Biochemist: The target is the bacterial taurine import ATP-binding protein TauB: METVETLARAPDGRPPSGGSSISFRGVTKRYPGAKGSTGATLALDDFNLEIASSEIFSIVGPTGCGKSTALNLVAGFEAVSAGGVYAGNHAVSEPGMDRAVVFQHPSLFPWLSVMDNVTLGLKCRGVCAAEREARATHLLREVGLSGFERHYPYQLSGGMQQRVQIARALISEPRVLLMDEPFGALDYQTRLMMQRLLLDLWKVFRPTIFFITHDVAEAIYISDHVVVMTGRPGKVKVKIEVTEPKPRSYQFLSSPEFVALQAKLLEAVQQAADAVHGAARSADRRMEVH

The starting minibinder is: MSRSEIAYRIYLIVQNREALEEILEYKSVEEYAERYLDSFESKGYDLDDILDAVEFLKDELKKELSKEQREFLEELKKQVEERIKEQ

Structural biologist: Every structure and outcome here is predicted by computation, not measured.

Biochemist: In the first step, does mutating the binder with Q15->N/E60->I favour binding or disfavour it?

Structural biologist: Disfavours it, by prediction. In helix 1, the shorter N15 still hydrogen-bonds to target R168 but no longer reaches F109. In helix 4, I60 keeps touching target L120 but, being uncharged, gives up the salt bridge to K123. Either loss could matter.

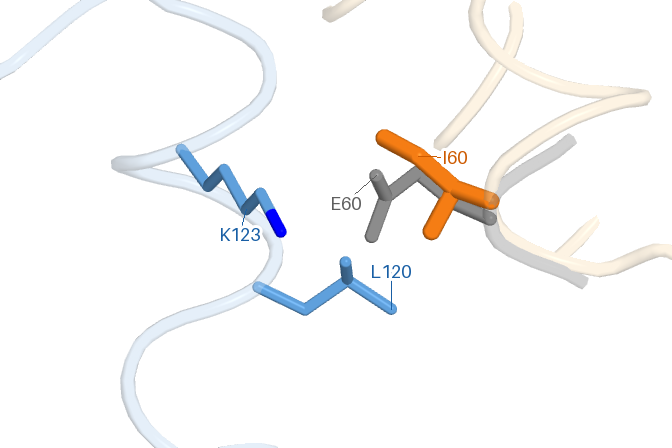
E60->I beside target L120 and K123, with the old side chain gray, the new one orange and target residues blue. Only one of the repeated predictions is pictured each time, with dashes for its possible hydrogen bonds; the text counts only contacts that most of the models share.

Biochemist: Rate R9->Y/Q15->M as a modification to binding.

Structural biologist: Harmful, most likely. Y9, in helix 1, trades a salt bridge with target E94 for contact with P95. M15 lies against target F109 and R168 without glutamine's hydrogen bond. Nonpolar contact seems a poor substitute for these polar links.

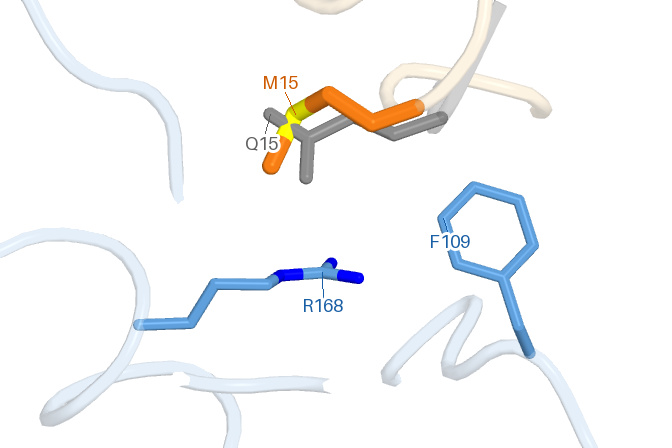
Q15->M near target F109 and R168.

Biochemist: Does L12->F/Q15->Y strengthen or weaken the complex?

Structural biologist: Weakens it greatly in the prediction. F12, in helix 1, keeps target P95, leaves G96 and reaches F77 and A100. Y15 retains glutamine's partners and adds target S107. Those contacts don't explain the drop, though the bulky rings may crowd the interface.

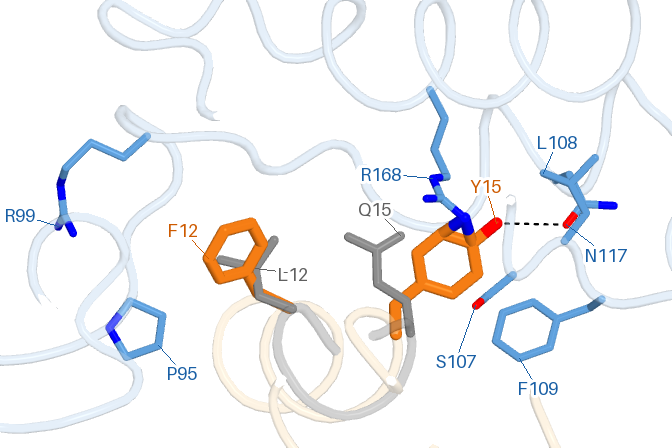
L12->F/Q15->Y among target P95, S107, F109 and R168.

Biochemist: Is I23->V/R35->K favourable for binding?

Structural biologist: It makes little predicted difference, so the template stays. The smaller V23, in helix 2, keeps target E78 but loses F77. In helix 3, R35 hydrogen-bonds to the target backbone at G76, F77 and S93, whereas lysine only grazes that surface. A new bond from binder E22 to target N72 may compensate.

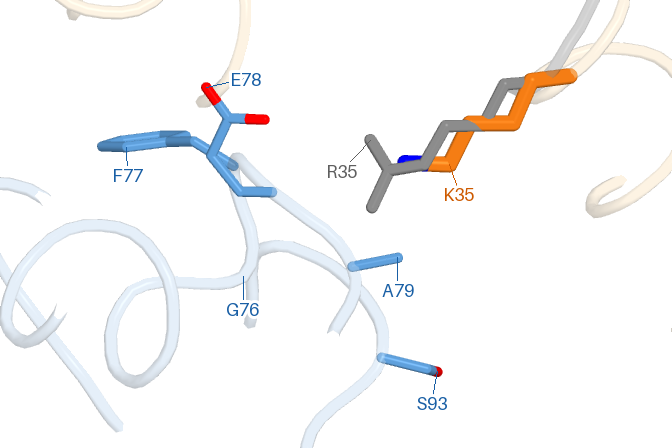
R35->K beside target G76, F77 and S93.

Biochemist: How would you rate E25->R/F56->L?

Structural biologist: Very harmful, most likely. Position 25, in helix 2, goes from no stable contact to brushing target K35. In helix 4, F56 rests against target K123 and C124, and the smaller leucine loses both, which is the likelier cause.

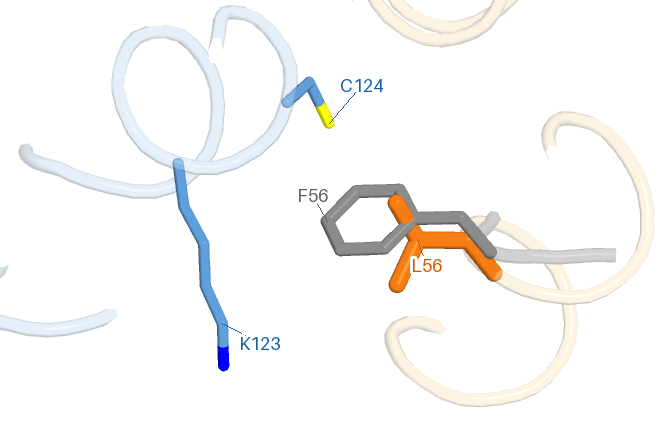
F56->L near target K123 and C124.

Biochemist: Does N16->Q/F56->H make the complex stronger or weaker?

Structural biologist: Much weaker, as modelled. Q16, in the loop after helix 1, still meets target F77 and F103, but the smaller, more polar H56 loses phenylalanine's contacts. The binder also shifts, and its Q15 lets go of target F109 and R168.

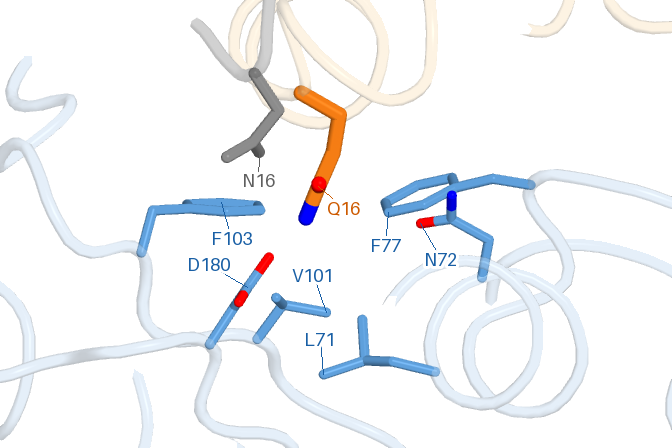
N16->Q near target F77 and F103, with the old binder overlaid on the new pose.

Biochemist: Does E25->R/F56->Y favour binding?

Structural biologist: Neither favours nor disfavours it, the prediction suggests. R25 makes a backbone-to-backbone hydrogen bond with target K35, and Y56 holds C124, though not K123. Since E25->R is tolerated here, leucine probably caused the earlier drop, and position 56 seems to need a large aromatic ring.

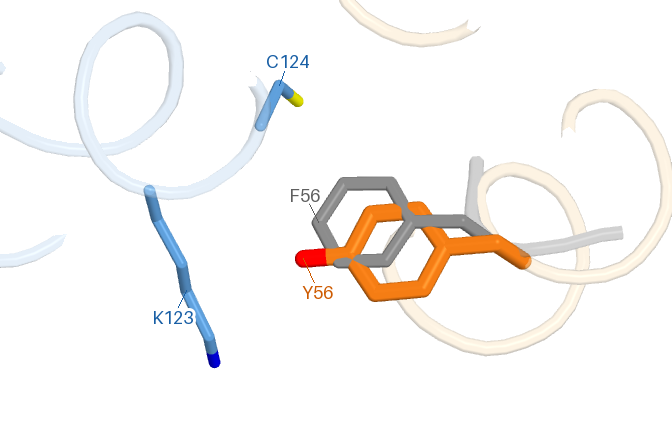
F56->Y beside target K123 and C124.

Biochemist: What is your rating of R9->K/L12->Q?

Structural biologist: Beneficial, most likely, and both mutations enter the template. K9 preserves the salt bridge to target E94. Leucine merely rests on target P95 and G96, whereas Q12 keeps P95 and hydrogen-bonds to the backbone of G96 and R99. Satisfying those backbone groups plausibly helps, though the mutations aren't separated.

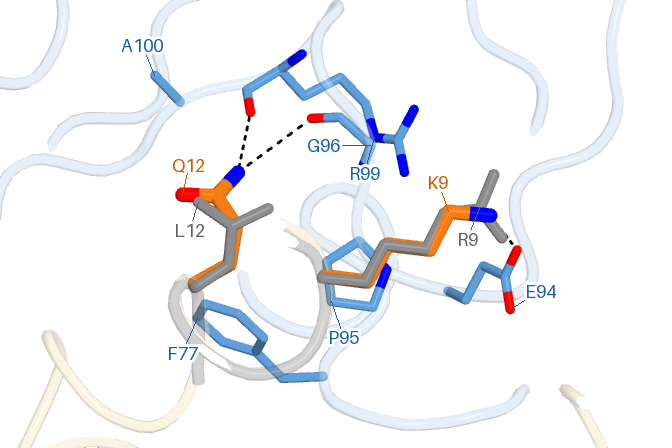
R9->K/L12->Q beside target E94, P95, G96 and R99.

Biochemist: Does L61->N/K63->R strengthen or weaken the complex?

Structural biologist: Weakens it sharply, by prediction. N61, in helix 4, still touches target F109 and W111, and R63, in the following loop, still touches W111. But a polar amide probably suits those rings less than leucine does, and binder L65 loses W111 as well.

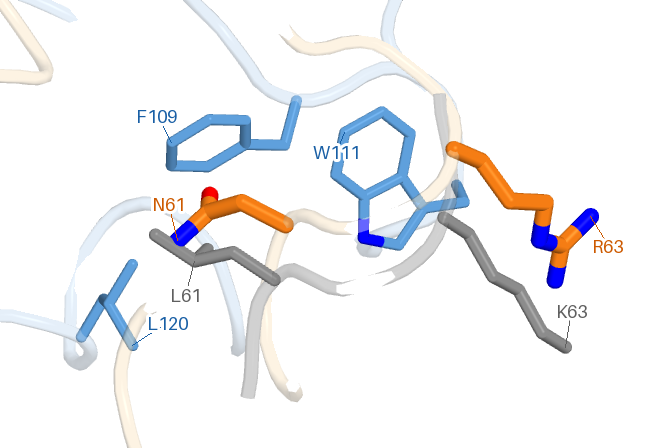
L61->N/K63->R near target F109 and W111.

Biochemist: Does N16->A/L61->F help binding or hinder it?

Structural biologist: The model has it hindering binding severely. A16 retains target F77 and F103, but F61 abandons F109 and W111 for L120, K123 and C124. Leucine may fit the aromatic patch better, although alanine could share the blame.

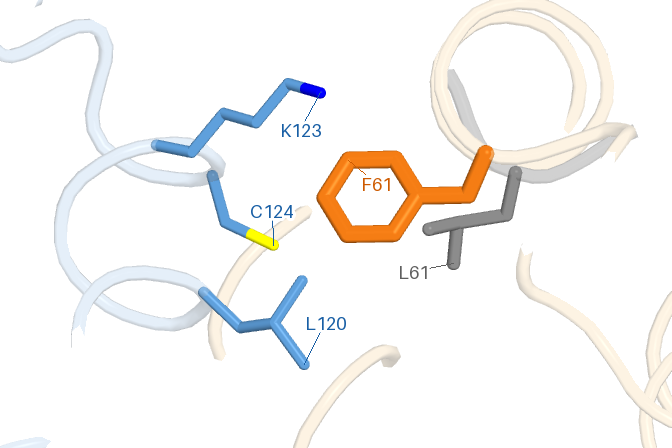
L61->F near target L120, K123 and C124, with the old binder overlaid on the new pose.

Biochemist: Rate K9->R/E64->I for binding.

Structural biologist: Harmful, most likely. R9 keeps the bridge to target E94 and adds P95. In the loop after helix 4, I64 extends glutamate's contact with target W111 to F109 and L112. However, binder K63 and L65 both leave W111, perhaps cancelling the gain.

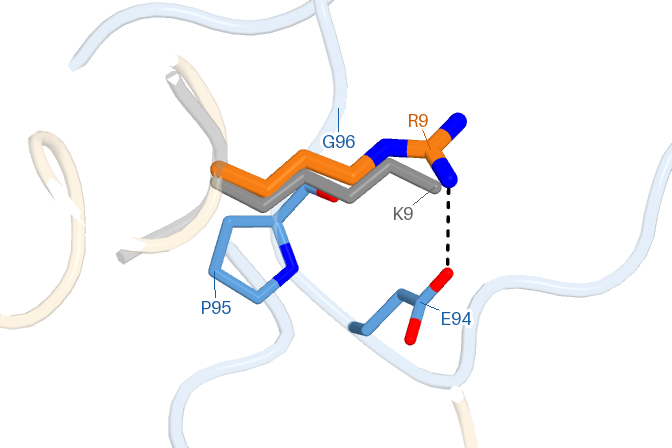
K9->R beside target E94 and P95.

Biochemist: Is the complex stronger or weaker with E18->D/E64->H?

Structural biologist: Neither, as predicted, so the template is unchanged. The shorter D18, in helix 2, only skims target H105, which glutamate lies against, and H64 takes over the contact with W111. Neither glutamate seems essential.

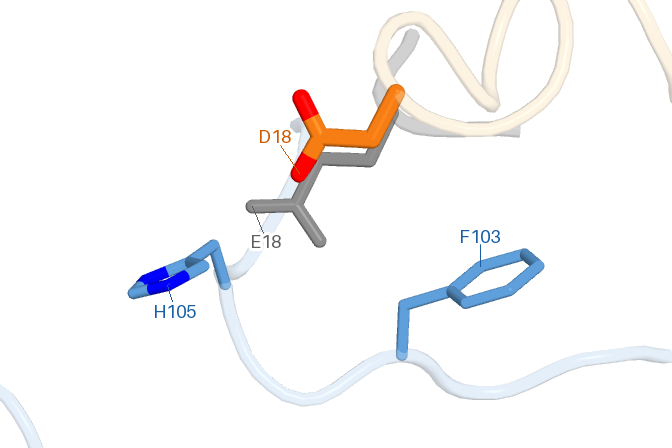
E18->D near target F103 and H105.

Biochemist: Does E18->P/Y26->R favour binding or disfavour it?

Structural biologist: Favours it in the prediction, and both are carried forward. Position 18 switches from target H105 to F103, and proline may steady the start of helix 2. Further along, R26 keeps target Y31 but loses tyrosine's contact with P32 and hydrogen bond to E78. Binder K9 and Y36 gain bonds to the target backbone, yet the contacts don't clearly explain the improvement.

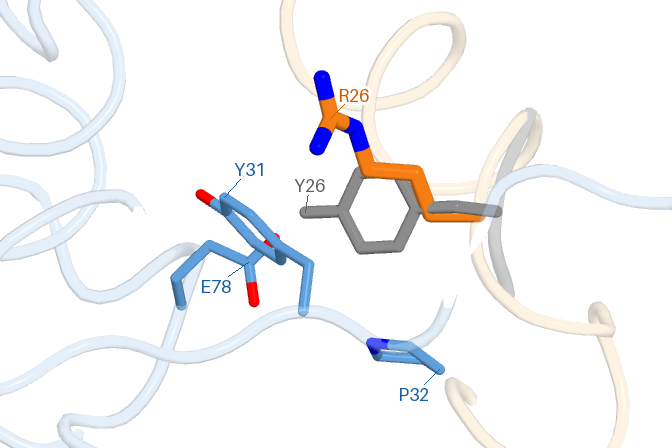
Y26->R near target Y31, P32 and E78.

Biochemist: How does A19->H/K27->Y rate?

Structural biologist: Beneficial, most likely, and both join the template. In helix 2, H19 keeps alanine's contact with target F77, adds F103 and hydrogen-bonds to N72. In the next loop, K27 forms a salt bridge with target E78 but sits near the like-charged K29. Y27 hydrogen-bonds to both and lies against P32, probably relieving that repulsion. Either mutation could drive the gain.

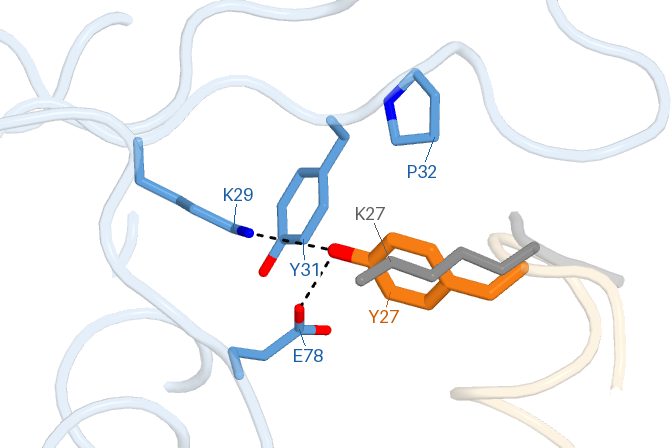
K27->Y among target K29, P32 and E78.

Biochemist: Does Q15->E/R35->W strengthen or weaken the complex?

Structural biologist: Weakens it, as modelled. E15 leaves target F103 for F109, a backbone hydrogen bond to S107 and a salt bridge with R168. W35 keeps target E78 and A79 and adds F77, but loses arginine's bond to the G76 backbone. Binder K43 also loses its bridge to target E94. Those losses may outweigh the gains.

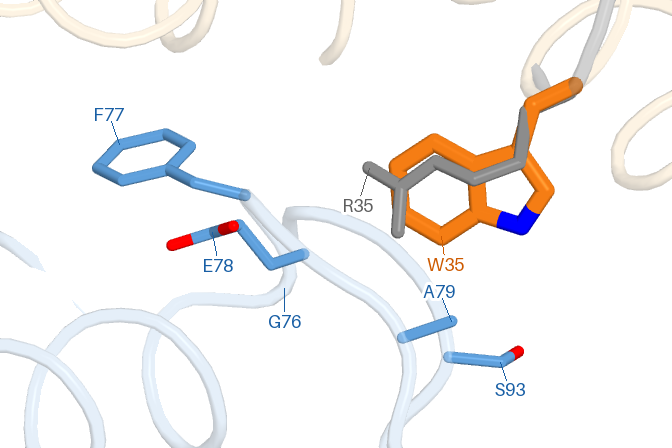
R35->W beside target G76, F77, E78 and A79.

Biochemist: Which design is best overall?

Structural biologist: The one carrying R9->K/L12->Q/E18->P/A19->H/Y26->R/K27->Y, predicted to bind far better than the start, with a confidently modelled interface: MSRSEIAYKIYQIVQNRPHLEEILERYSVEEYAERYLDSFESKGYDLDDILDAVEFLKDELKKELSKEQREFLEELKKQVEERIKEQ

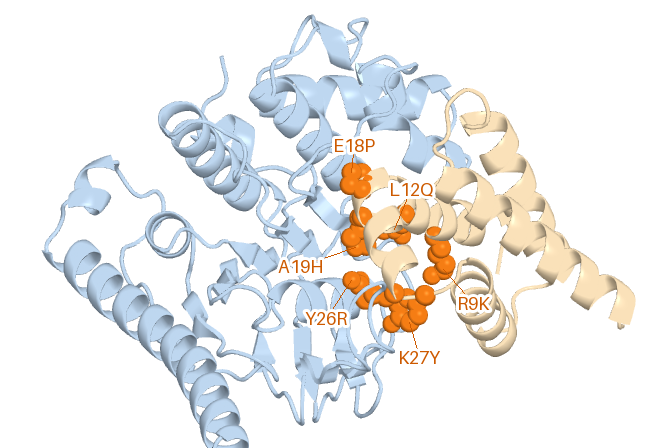
The whole final complex, with the target pale blue, the binder pale orange and side chains that differ from the start as orange spheres.

Biochemist: What does this target want from a binder?

Structural biologist: The predictions favour positive side chains at binder positions 9 and 43 facing target E94, and glutamate at 60 facing target K123. They favour hydrogen-bonding groups where the target offers partners: binder Q12 for the G96 and R99 backbone, H19 for N72, and Y27 for K29 and E78.

For packing, they favour a large aromatic at binder position 56 against target C124, and leucine at 61 against target F109 and W111. Binder Y8 and Y11 stay against the target helix around G121, though they are never varied.

Avoid smaller residues at 56, asparagine or phenylalanine at 61, and tryptophan at 35. Keep glutamine at 15, since every replacement tried fares worse. The mutations all come in pairs, so these preferences remain inferences.